# Fitting a minibinder to the loops of a lipocalin

The site on this lipocalin family protein from Leucobacter allii poses a mixed chemical problem. Its loops present aromatic and aliphatic side chains alongside charged ones, so a binder has to cover greasy surface without stranding charges away from water or a partner. The starting design is a helical minibinder of 76 residues.

Target sequence: MGEETGVRSVEAFELDCYLGLWYELGRLPLRFEDDGAVDVTAEYRLREDGAVEVDNRCIDAAGEPTQALGRAEPDPEHPGRLRVSFLPAGLRWIPFTHADYWVLALADGYGAALVGTPDRRHLWLLSREPRLDPATAGRLLAVATAQGYALERWIETPQSGGRVDDARLEEA

Starting binder sequence: SVNLAYLEAIFKHLAKDIKKLSIKKLELIRDYLIEQKKQLAHKESKGTSMAHTYGMFLGKTIYWIKQIKEEIKRKQ

Predicted complex (target, then binder):
Amino acid sequence: MGEETGVRSVEAFELDCYLGLWYELGRLPLRFEDDGAVDVTAEYRLREDGAVEVDNRCIDAAGEPTQALGRAEPDPEHPGRLRVSFLPAGLRWIPFTHADYWVLALADGYGAALVGTPDRRHLWLLSREPRLDPATAGRLLAVATAQGYALERWIETPQSGGRVDDARLEEA
Amino acid sequence: SVNLAYLEAIFKHLAKDIKKLSIKKLELIRDYLIEQKKQLAHKESKGTSMAHTYGMFLGKTIYWIKQIKEEIKRKQ
Repeated sequence: MGEETGVRSVEAFELDCYLGLWYELGRLPLRFEDDGAVDVTAEYRLREDGAVEVDNRCIDAAGEPTQALGRAEPDPEHPGRLRVSFLPAGLRWIPFTHADYWVLALADGYGAALVGTPDRRHLWLLSREPRLDPATAGRLLAVATAQGYALERWIETPQSGGRVDDARLEEA
Repeated sequence: SVNLAYLEAIFKHLAKDIKKLSIKKLELIRDYLIEQKKQLAHKESKGTSMAHTYGMFLGKTIYWIKQIKEEIKRKQ
């Protein structure tokens, strides 16, 4: 059951429209992550069992291409909320290894998305393209500030226009 | 890849409950930690600003792999 925190996720959400590739354009810092990751992407595909395959990639602070594969499960009571794990199936029982994934706002046509956590500690701005119109980005980030997120430590994620593909992962 | 938040959660769980875990669960955790050990050593060797943190988690990972192997022996 979703937690009553004052953070609100989108009321209308079509998972099929949300699938595919997303570029991260900005984020709040993560506890165990070097702030220097670039070309960060997420790709979502529907699995046979109804869950979402998560394929997160980036160029890390050492300049190396990386990939993390995970699983997201939609909340049947709140369509715009998912829970994500990157652990193997046999270890997903371990407590505190799932992350909340709440879609807070969407731009027209699912062209951009604002994603956060109910505790307001994590926030991502995602786009279908490696750039986003500043007015659209500003409108989405205004949703975060209206809901109590602090953006003083906001990181604008560099996007070269390229992305980490399978060939780059294999060559690394 | 390596996920330090997951390692932290796993270490906390092991510290609390290692003796309560089945051999099957212990083997799964051991195998995961062995893979994470390789990734941690690689990332530490790159000398980024995170190298110290990777080294600390590497040491803890080595420790818990040993504890798991000993616990599996005790249960057999």

All structures and binding effects here are model predictions, and experiments might show something different.

## 1. I29G

I29G is computed to be unfavorable relative to the starting design. In binder helix 2, I29 rests against target W93 and I94, whereas glycine only grazes target L91. Removing the side chain probably leaves this hydrophobic loop poorly covered, and glycine may also loosen the helix.

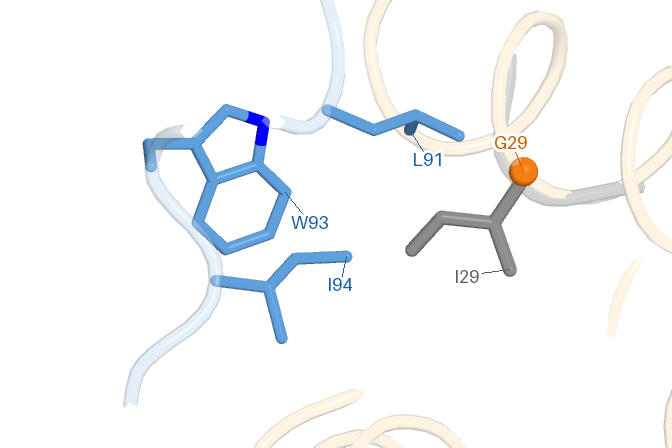
I29G beside target L91, W93 and I94, with the old side chain gray, the new one orange and target residues blue. Here and below, any dashes link polar atoms that lie close in one sampled model; a bond that most other predictions lack is treated as absent in the text.

## 2. Y6H

With Y6H, predicted binding is improved, and this design becomes the running best. Both rings at this helix 1 position lie against target F86, L87 and T97. Histidine keeps the hydrogen bond to the F86 backbone but drops the one to T97, while binder T48 gains contact with target A61. The smaller polar ring may simply fit better.

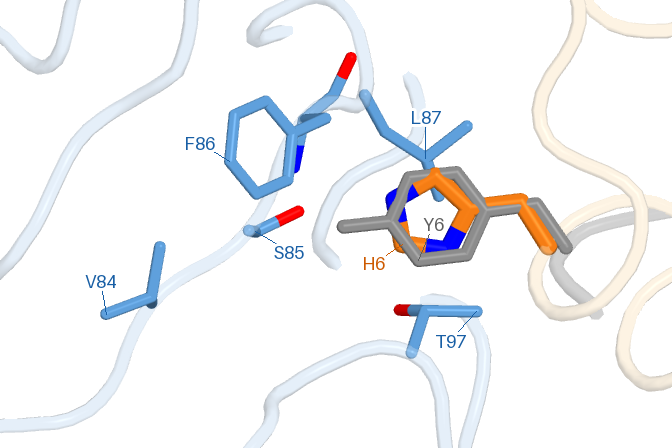
Y6H among target F86, L87 and T97.

## 3. E8K+A9L+M50A

E8K+A9L+M50A is predicted to destabilize the complex greatly. In the binder, K8 gives up glutamate's salt bridge to target R31 and its contact with F32, and L9 shifts from target F96 to T97. Shortening M50 in helix 3 releases target F32, E33 and D34. Losses around target F32 are a plausible cause, though no mutation can be singled out.

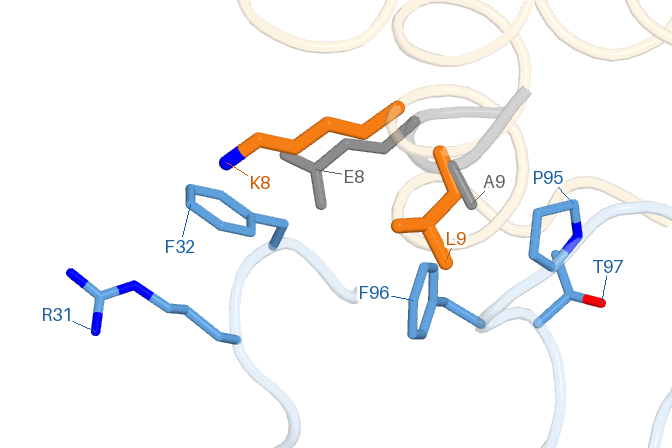
A9L and E8K near target R31, F32, F96 and T97.

## 4. K25R+L28M+K46Q

K25R+L28M+K46Q leaves predicted binding essentially unchanged and is not carried forward. Along binder helix 2, R25 still meets target W93 and M28 still meets target G90. Binder Q46 stays against target A62 and trades a salt bridge with E64 for a hydrogen bond, suggesting that a neutral polar partner can serve here.

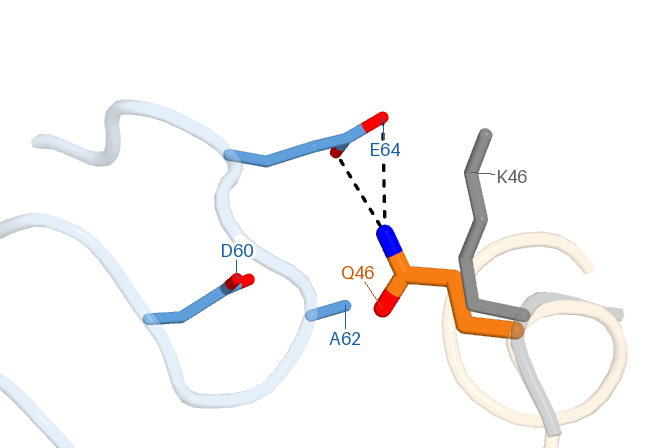
K46Q with target D60, A62 and E64.

## 5. E8Y+H13F+K25Q

E8Y+H13F+K25Q is computed to be roughly neutral, so the running best stands. Binder Y8 loses the salt bridge to target R31 but remains against F32, where aromatic packing may compensate. Binder F13 covers target W93, I94 and P95 as histidine does, and binder Q25 preserves the W93 contact.

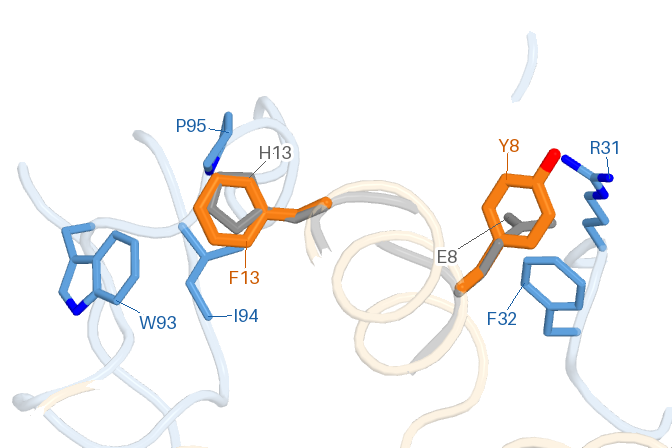
H13F and E8Y with target R31, F32, W93, I94 and P95.

## 6. H6F+H13F+E70K

Predicted binding is reduced by H6F+H13F+E70K. Binder F6 keeps histidine's neighbors and adds target S85, but cannot hydrogen-bond to the target F86 backbone. Binder F13 retains its contacts, and position 70 has no lasting ones before or after. The missing bond, which both tyrosine and histidine supply, is a likely cause, although it is not isolated.

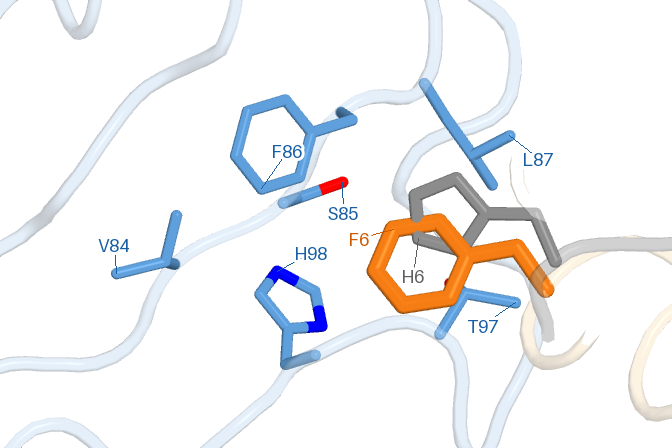
H6F beside target S85, F86, L87 and T97.

## 7. A5Q+L21K+K46P

A5Q+L21K+K46P is computed to be strongly unfavorable. Binder Q5 and K21 still touch target F32 and W93, respectively, but P46 loses target A62 and the salt bridge to E64. Nearby, binder H42 loses its hydrogen bond to E64, and binder T48 leaves target A61. Proline may distort the end of helix 2, while the new charge beside W93 could add to the cost.

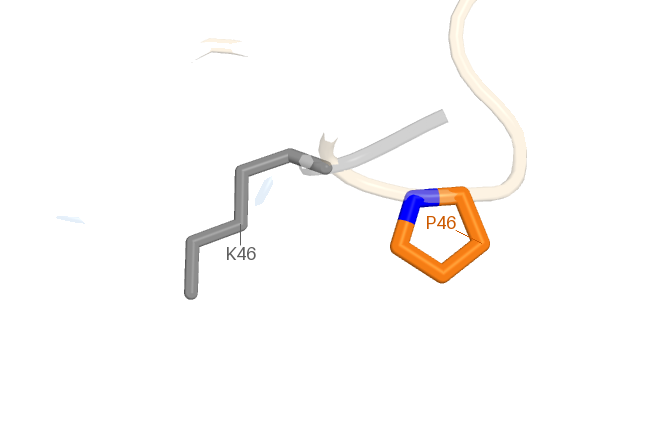
K46P, with the old binder laid onto the new pose and no target residue near enough to draw.

## 8. K25Q+L28A+M50R

K25Q+L28A+M50R is predicted to destabilize the complex. Binder Q25 stays on target W93, but A28 leaves target G90 and only brushes L91. Binder R50 keeps methionine's contacts and adds a hydrogen bond to the target R31 backbone, while binder A9 loses target F96. The new bond apparently cannot make up for thinner packing or the cost of partly burying arginine.

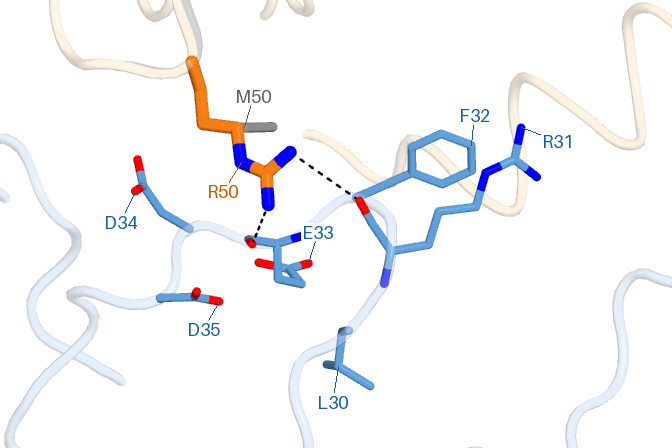
M50R against target R31, F32, E33 and D34.

## 9. Y32R

Y32R sharply reduces predicted binding. From binder helix 2, tyrosine spans target L87, P88 and L91, whereas arginine reaches only L91. The hydrogen bond from binder H6 also moves from the backbone of target F86 to that of T97. This nonpolar patch seems to suit a broad ring much better than a flexible, charged chain.

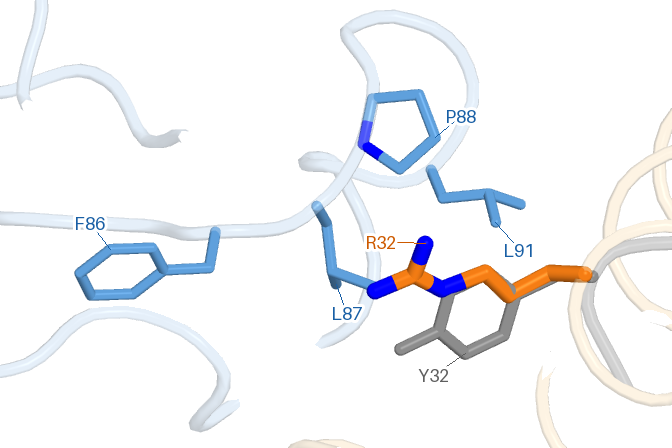
Y32R facing target F86, L87, P88 and L91.

## 10. S1L+N3T+E8I

S1L+N3T+E8I is computed to be unfavorable. At the binder's N-terminus, L1 loses serine's hydrogen bond to the target Q67 backbone and only skims target E33, and T3 loses a marginal contact with target F86. Binder I8 keeps target F32 but cannot pair with R31. The lost polar contacts may add up, since design 5 gives up that salt bridge at no net cost.

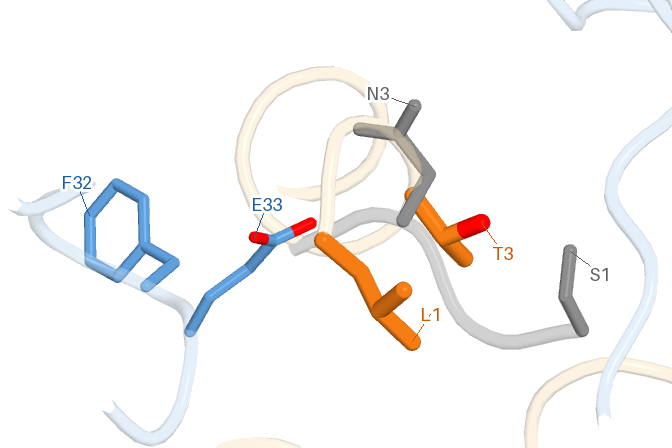
S1L and N3T with target F32 and E33, the old binder laid onto the new pose.

## 11. L21F

With L21F, predicted binding is reduced. This binder loop position touches target W93 as either leucine or phenylalanine, so the contacts do not explain the result. Placing one aromatic ring beside another does not guarantee a gain.

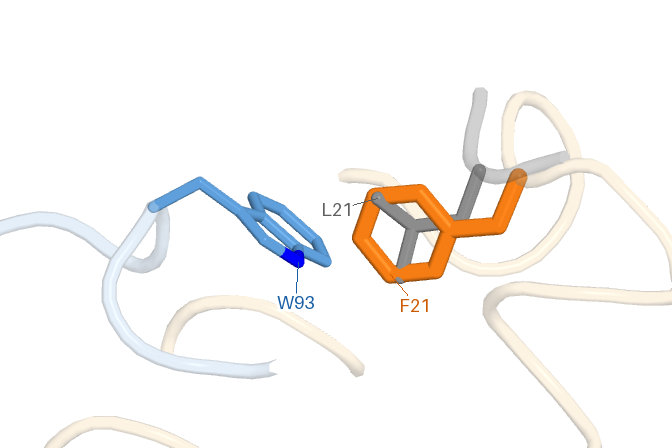
L21F next to target W93.

## 12. K25N+L28F+M50R

K25N+L28F+M50R is predicted to destabilize the complex. Binder N25 holds on to target W93, and F28 moves from target G90 to L91. Binder R50 forms hydrogen bonds to the backbone of target R31 and E33, plus a salt bridge with D34. As in design 8, these may not repay the cost of stripping water from arginine, though the other mutations could equally be responsible.

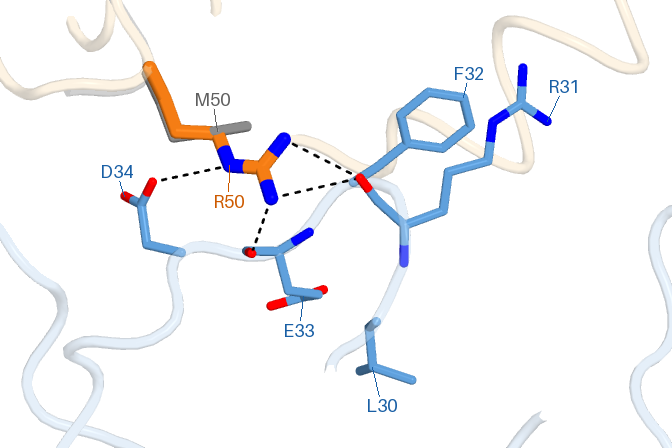
M50R among target R31, F32, E33 and D34.

## 13. E8Y+H13L+K25E

Predicted binding is greatly reduced by E8Y+H13L+K25E. Binder Y8 again lacks the salt bridge to target R31, and L13 no longer reaches target P95. Binder E25 still touches target W93, but binder L21 and I29 both lose it. Since E8Y also appears in the neutral design 5, the changes at positions 13 and 25 are the likelier cause, perhaps by loosening the cluster around W93.

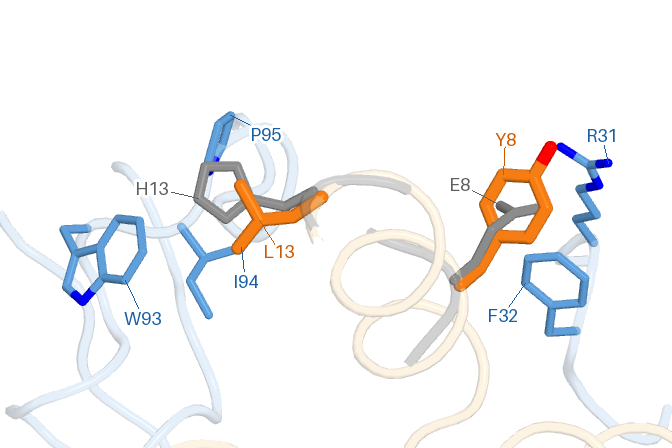
H13L and E8Y with target R31, F32, W93, I94 and P95.

## 14. A5D+D17N+Q39E

A5D+D17N+Q39E is predicted to stabilize the complex, and all three mutations join Y6H in the running best. In binder helix 1, D5 keeps alanine's contact with target F32 and adds a salt bridge to target R31, alongside the one from binder E8. Binder positions 17 and 39 make no lasting target contact before or after. The new charge pair is the simplest explanation, but A5D is not tested alone.

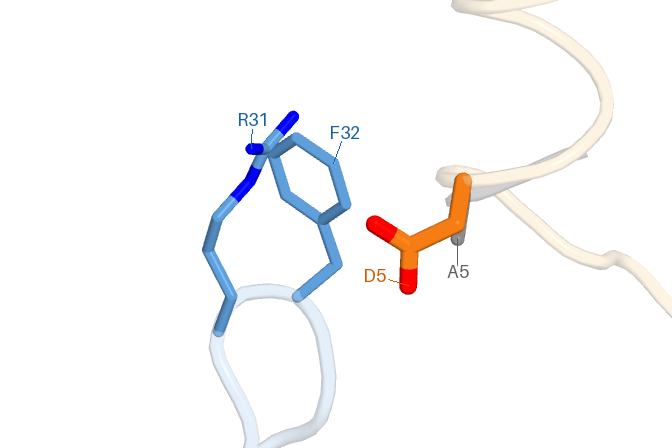
A5D beside target R31 and F32.

## 15. K25L

K25L is computed to be unfavorable against the new running best. Leucine touches target W93 as lysine does, but binder L21 and I29 lose their contact with it, while binder S1 gains target A68. The branched side chain may shift how the tryptophan sits, at its neighbors' expense.

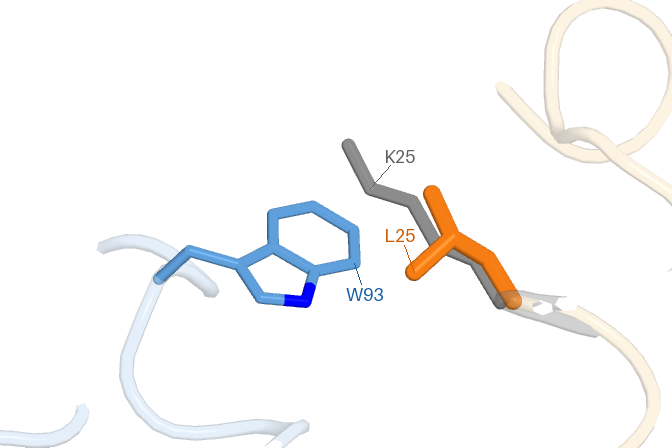
K25L next to target W93.

## The final design

The overall best is design 14, which carries A5D+Y6H+D17N+Q39E. Its predicted binding is greatly improved over the start, and its interface is modelled with confidence.

Final binder sequence: SVNLDHLEAIFKHLAKNIKKLSIKKLELIRDYLIEQKKELAHKESKGTSMAHTYGMFLGKTIYWIKQIKEEIKRKQ

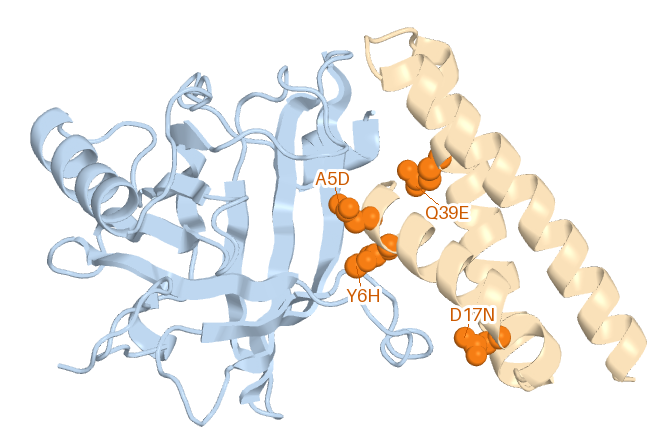
The whole final complex, with the target pale blue, the binder pale orange and side chains that differ from the start as orange spheres.

## What this target wants from a binder

The predictions favor close coverage of the target's hydrophobic loop. Binder Y32 lays a ring across target L87, P88 and L91, while binder H13, L21, K25 and I29 gather around target W93. Within combined mutations, binder position 13 tolerates phenylalanine, and position 25 tolerates long polar arginine or glutamine. Target F32 is covered by binder helix 1 together with hydrophobic M50 and F57.

Among polar contacts, the predictions favor histidine at binder position 6, bonded to the target F86 backbone, and acidic residues at 5 and 8 facing target R31, although tyrosine can stand in at 8. Binder H42, K43 and K46 supply donors and positive charge to target D60 and E64.

The predictions argue against glycine at binder position 29, arginine at 32, phenylalanine at 21 and leucine at 25. Proline at 46 and alanine or arginine at 50 also look worth avoiding, though they appear only alongside other mutations.